# Designing a minibinder against a VapC toxin

The target is a VapC family toxin from a type II toxin-antitoxin system of Plasticicumulans sp.: MIVVDAGALAAVLFLEAGYEPTLARIGEAPLCAPTLLPYELTNIRIVKERRQPSLAAALALQFDAFLRLDIDYVTPFQPEVAALARRYAVTAYDAAYLWLALTRSLPLVTIDSRLHTAWQQATAPHPS

The starting design is a minibinder of 73 residues: MKTDEELYEEFMEVAEEFRELMKDVPSTNLMVVFAEAYVEYIERNFKENGEVDREIVEKLIKIFRRLAEKRRQ

The target site is mostly helical, with hydrophobic residues such as Val12, Leu23, Leu61 and Leu69 alongside the acidic Glu20, Glu28 and Asp70. The binder meets it mainly through helices 2 and 3 and the loop before helix 2.

Each step makes substitutions in the parent sequence, meaning the best design so far. All structures and binding effects here are computed, not measured.

Step 1. M22L/Y38N/R66L computes as strongly positive for binding and becomes the parent sequence. Asn38 gives up tyrosine's hydrogen bond to the target's Leu13 backbone, Leu66 drops a salt bridge to Glu20, and Leu22 only grazes Glu28. Meanwhile, the binder's Leu30 and Phe34 gain contact with target Leu23 and Tyr19, respectively. Helix 2 may sit better, but no single substitution can take the credit.

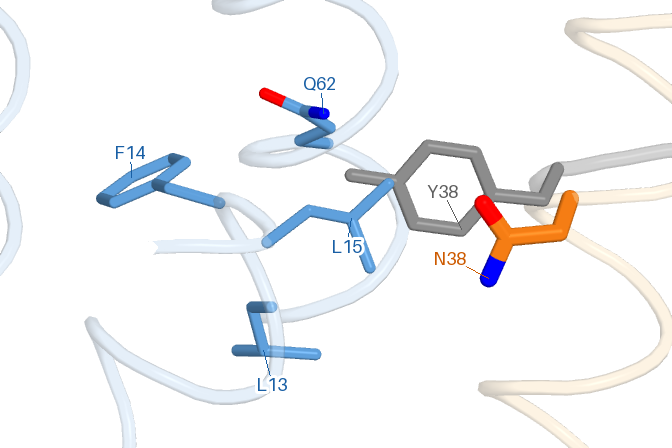
Y38N is shown with the old side chain in gray, the new one in orange, and target Leu13, Phe14, Leu15 and Gln62 in blue. Dashes in these pictures mark polar contacts in a single prediction; some don't hold up in repeat predictions, and the text doesn't count them.

Step 2. In silico, V33M/L67G should sharply lower affinity, so the parent stays. Met33 keeps valine's contacts with target Ala65 and Leu69 and also reaches Arg68, but Gly67 has no side chain to cover target Leu23. Lost packing, a more flexible helix 3 or crowding at position 33 could each contribute.

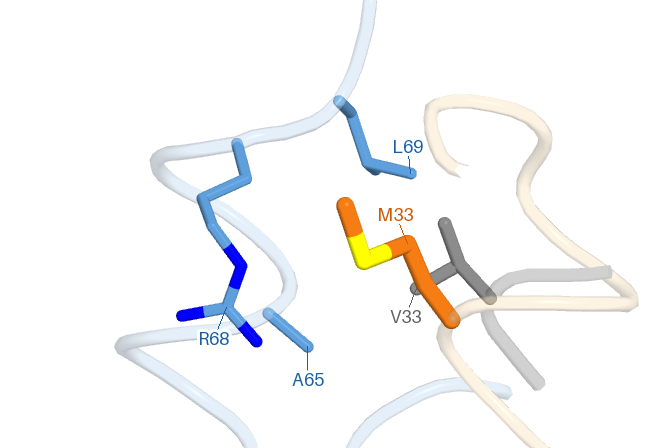
V33M is shown with target Ala65, Arg68 and Leu69.

Step 3. The binder with N49T/I63V is predicted to outbind the parent, and both substitutions carry forward. Val63 rests against target Tyr19 and Glu20, where isoleucine meets only Glu20, and the binder's Lys59 gains a salt bridge to that glutamate. Position 49 has no lasting target contact. The smaller valine may let helix 3 settle, though it is not tested alone.

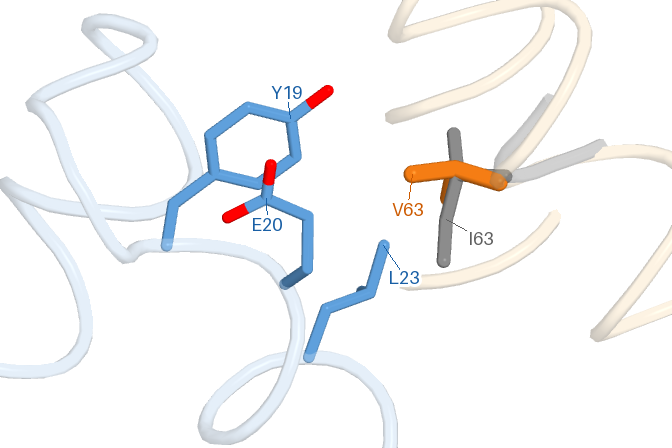
I63V is shown with target Tyr19, Glu20 and Leu23.

Step 4. With M31V/V33L, modelled binding appears diminished, and the pair is dropped. The binder's Met31 spans target Leu23, Gly27 and Glu28, whereas the shorter valine keeps only Gly27. Leu33 adds a contact with target Arg68. Either lost reach at 31 or added bulk at 33 could be responsible.

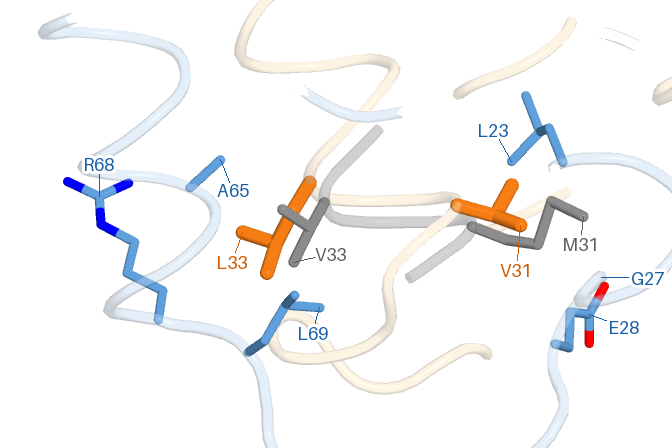
M31V/V33L is shown with target Leu23, Gly27, Glu28, Ala65, Arg68 and Leu69.

Step 5. The predicted effect of L22Q/L30F/L67F on binding is a large reduction, so the parent stands. Phe30 adds target Leu9, Leu13 and Leu31 to leucine's contacts, Phe67 trades Ala24 for Gly27, and Gln22 hydrogen bonds to Glu28. However, the binder's Val63 loses target Tyr19 and Glu20, suggesting that the bulky rings may displace helix 3.

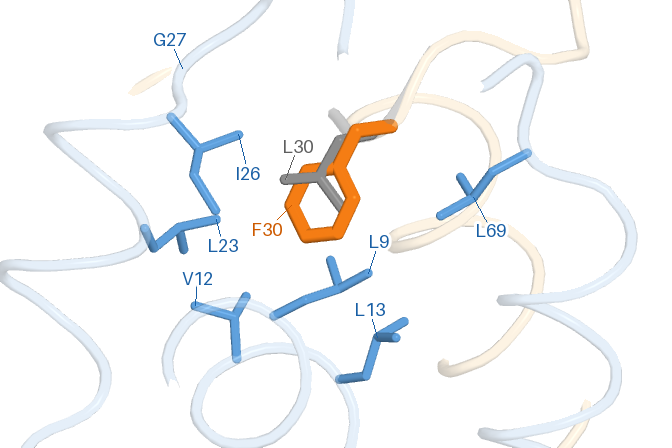
L30F is shown among target residues including Leu9, Val12, Leu13, Leu23, Ile26 and Leu69.

Step 6. Modelling places V33L/K62R below the parent, and neither substitution is kept. Position 62 stays off the target, while Leu33 again adds target Arg68 to valine's Ala65 and Leu69. No lost contact explains the decline, though leucine may fit this spot less comfortably.

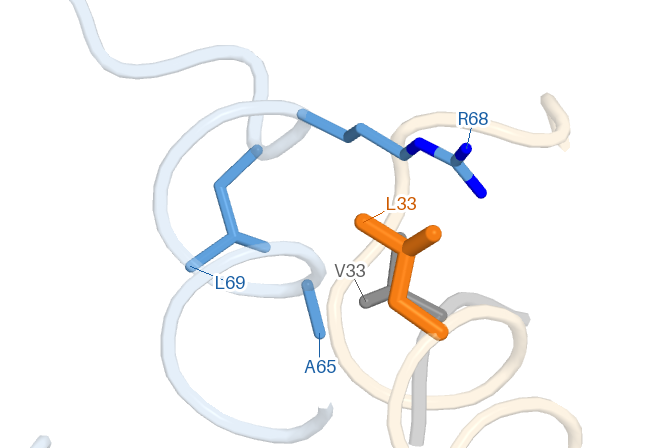
V33L is shown with target Ala65, Arg68 and Leu69.

Step 7. F34M/L67I computes as strongly negative for binding and is discarded. Met34 retains target Val12 and Leu23 but loses Leu15 and Tyr19, which the phenylalanine ring covers. Ile67 only brushes target Leu23, where leucine lies against both Leu23 and Ala24. Both substitutions plausibly loosen the hydrophobic packing.

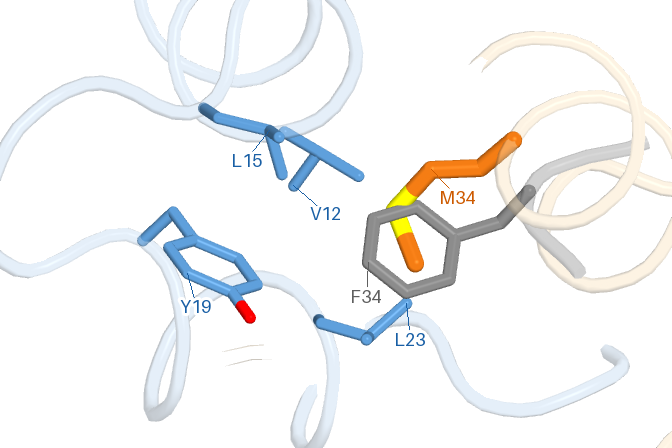
F34M is shown with target Val12, Leu15, Tyr19 and Leu23.

Step 8. In silico, E13K/K62R should leave affinity about the same, and the parent is retained. Neither binder position engages the target before or after. The apparent tolerance of K62R points to V33L as the likely cost in step 6.

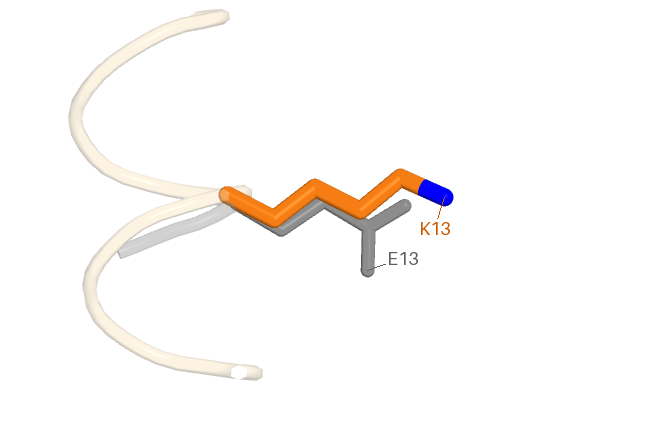
E13K is shown, with no target residue near enough to draw.

Step 9. The binder with E13K/E17D is expected to match the parent and does not replace it. Both positions lie on helix 1, out of contact with the target. A salt bridge appears between binder Glu40 and target Arg68, without evident benefit.

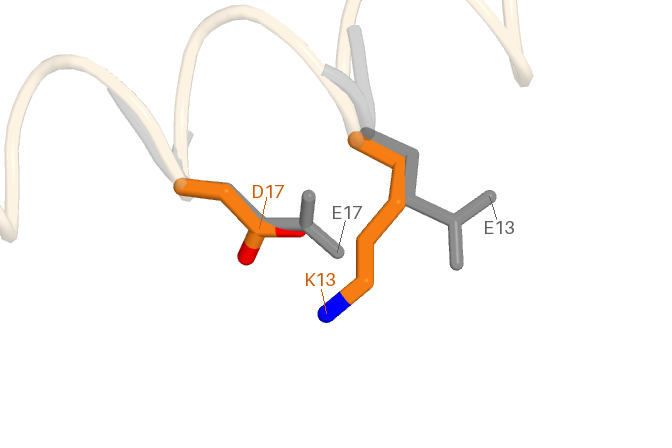
E13K/E17D is shown, with no target residue near enough to draw.

Step 10. In the presence of V33L/F34M, predicted binding is greatly diminished, and the pair is set aside. Leu33 reaches target Arg68, but Met34 gives up Leu15 and Tyr19. As in step 7, the binder's Leu30 and Met31 also lose target Leu23, so the ring may help position its neighbors.

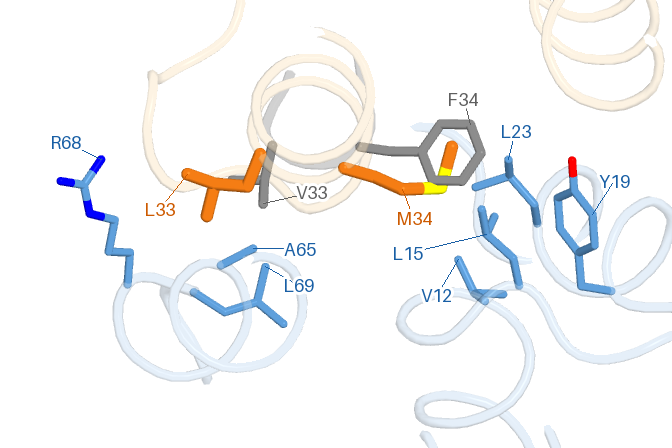
V33L/F34M is shown with target Val12, Leu15, Tyr19, Leu23, Ala65, Arg68 and Leu69.

Step 11. Judged against the parent, the computed effect of E13K/V33L/F34M is a large reduction in binding, and nothing carries forward. The contacts shift just as in step 10. Lys13 remains off the target, so this charge reversal seems to offer no compensation.

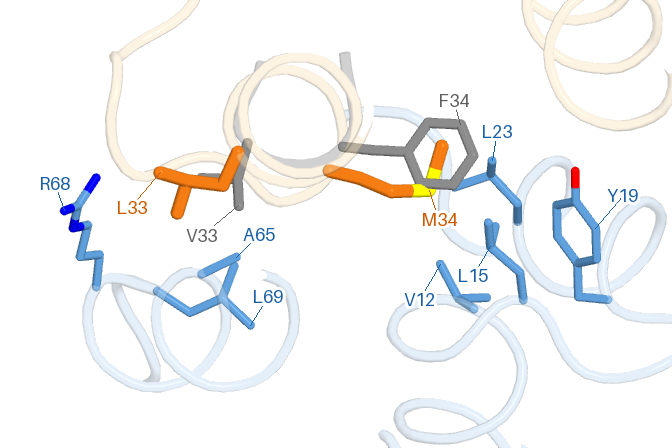
V33L/F34M is shown among target residues including Leu15, Tyr19, Leu23 and Arg68.

Step 12. The prediction puts E58S/K62R level with the parent, which stays. Although both positions belong to the binder's helix 3, neither holds a target contact with its old or new side chain, which probably explains the tolerance.

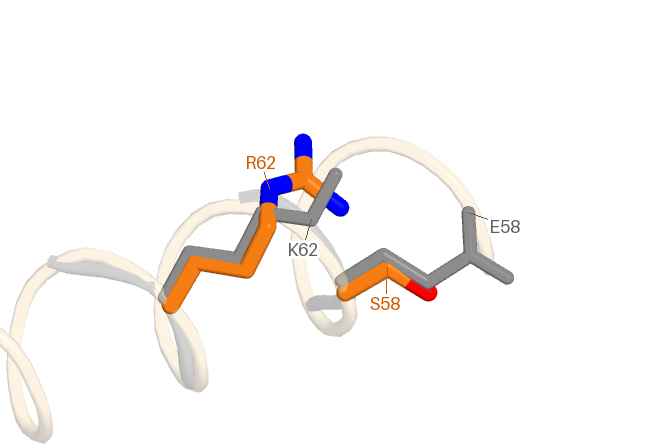
E58S/K62R is shown, with no target residue near enough to draw.

Step 13. I42T/I61L/K62R computes as strongly negative for binding and is dropped. None of these binder positions contacts the target consistently, yet the binder's Lys59 loses its salt bridge to target Glu20. Replacing the isoleucines might alter packing between the binder's own helices, but the contacts do not establish why the loss is so large.

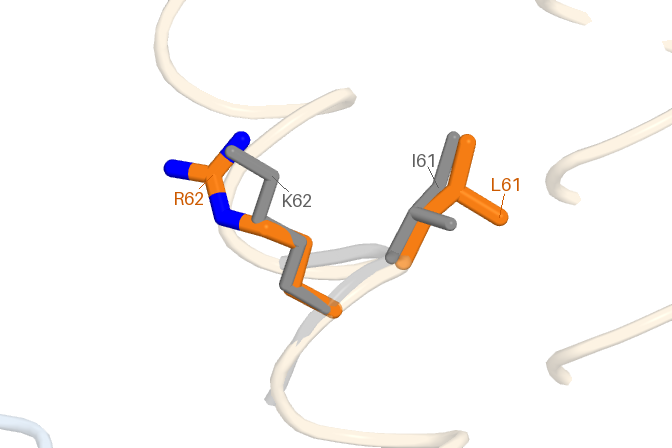
I61L/K62R is shown, with no target residue near enough to draw.

Step 14. In silico, V33L/F34M/I42T should lower affinity, so the parent remains. Met34 again loses target Leu15 and Tyr19, Leu33 adds Arg68, and Thr42 stays out of contact. The decline is milder than in step 10, possibly helped by a new hydrogen bond from binder Asn38 to target Gln62. This cautions against blaming step 13 on I42T alone.

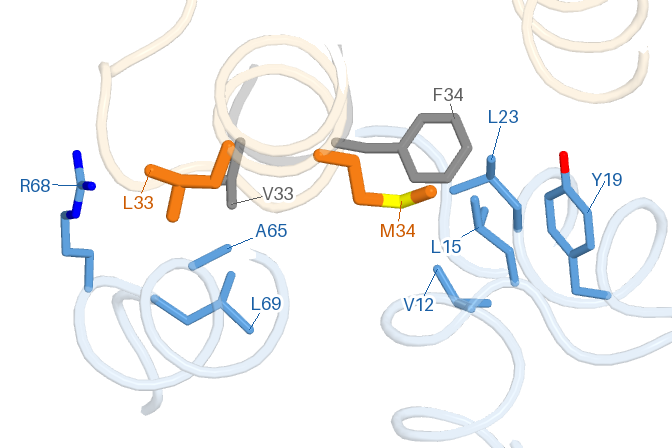
V33L/F34M is shown among target residues including Val12, Leu15, Tyr19 and Arg68.

Step 15. The binder with A37P/N38E/R44K is predicted to underperform the parent and is not kept. Pro37 makes firmer target contact than alanine, Glu38 hydrogen bonds to target Gln62, and Lys44 loses arginine's faint contact with Leu61. Elsewhere, binder Phe34, Glu40 and Tyr41 lose target Leu15, Leu61 and Ala58, respectively. Proline cannot donate a backbone hydrogen bond and may distort helix 2.

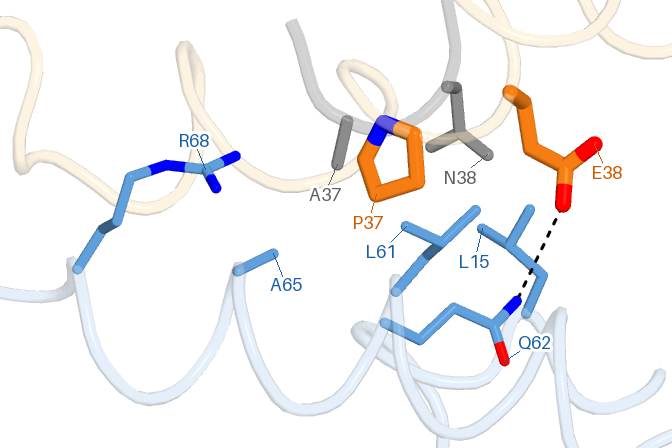
A37P/N38E is shown with target Leu15, Leu61, Gln62, Ala65 and Arg68.

Step 16. With L22K/R44K/L60S, modelled binding appears much weaker, and the parent is unchanged. Lys22 gains a salt bridge to target Glu28, while Lys44 and Ser60 shed light contacts with target Leu61 and Leu15. The binder's Lys59 also loses packing against target Tyr19 and Glu20. Swapping two leucines for polar residues may weaken the binder's own hydrophobic packing.

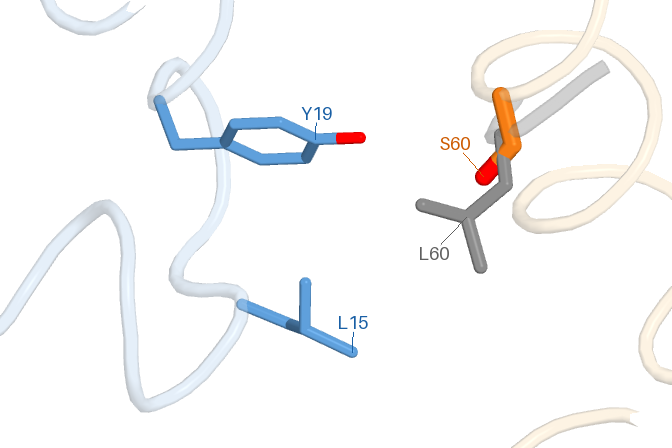
L60S is shown with target Leu15 and Tyr19.

Step 17. The expected effect of V14I/F34M on binding is a large reduction, and the pair is discarded. Binder position 14 stays off the target, while Met34 keeps only target Val12, losing Leu15, Tyr19 and Leu23. Every design containing F34M falls behind, which implicates the missing ring, although that substitution is never made alone.

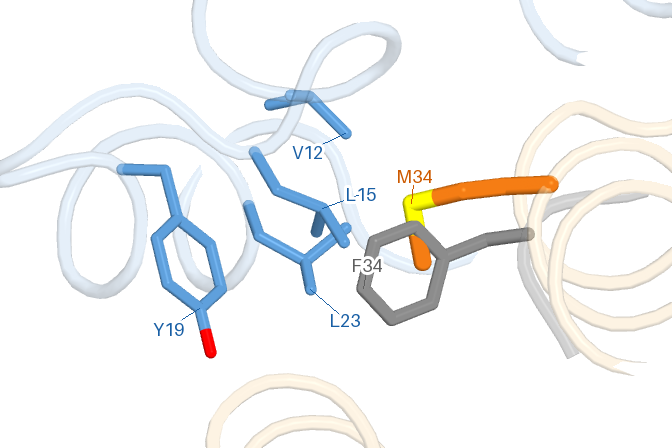
F34M is shown with target Val12, Leu15, Tyr19 and Leu23.

The best design comes from step 3, carries M22L/Y38N/N49T/I63V/R66L, and is predicted to bind far better than the start, with a confidently modelled interface: MKTDEELYEEFMEVAEEFRELLKDVPSTNLMVVFAEANVEYIERNFKETGEVDREIVEKLIKVFRLLAEKRRQ

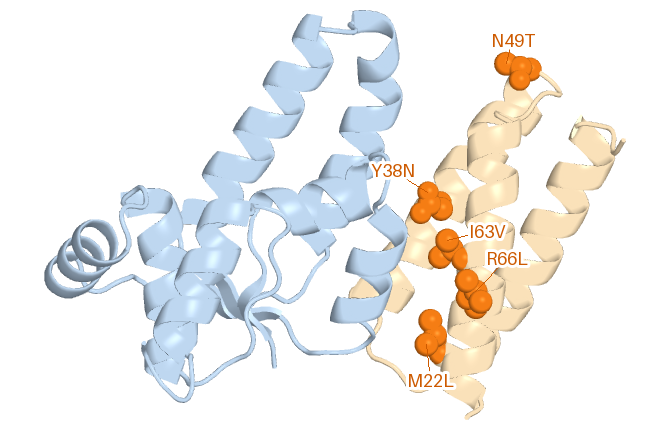
The final complex is shown with the target in pale blue, the binder in pale orange, and side chains that differ from the start as orange spheres.

For this target, the predictions favor closely fitted hydrophobic side chains around its Val12, Leu23 and Leu69. On the binder, that means leucine at 30 and 67, a long methionine at 31, a compact valine at 33 and an aromatic ring at 34. Binder Val63 adds packing against target Tyr19 and Glu20, while binder Glu40 and Tyr41 cover target Leu61.

Polar contacts complete the favored interface. Binder Thr28, Asn29 and Lys70 hydrogen bond to the target backbone at Asp70, Glu28 and Ala24, and the positive Lys59 and Arg71 pair with target Glu20 and Glu28.

The predictions disfavor designs that remove the ring at binder position 34, enlarge 30 or 33, shorten 31, replace Leu67, put proline in helix 2 or make 22 and 60 polar, although these changes are all tested in combination with others. Positions 13, 17, 58 and 62 tolerate the substitutions tried, but lying outside the interface does not guarantee that a residue is free to change.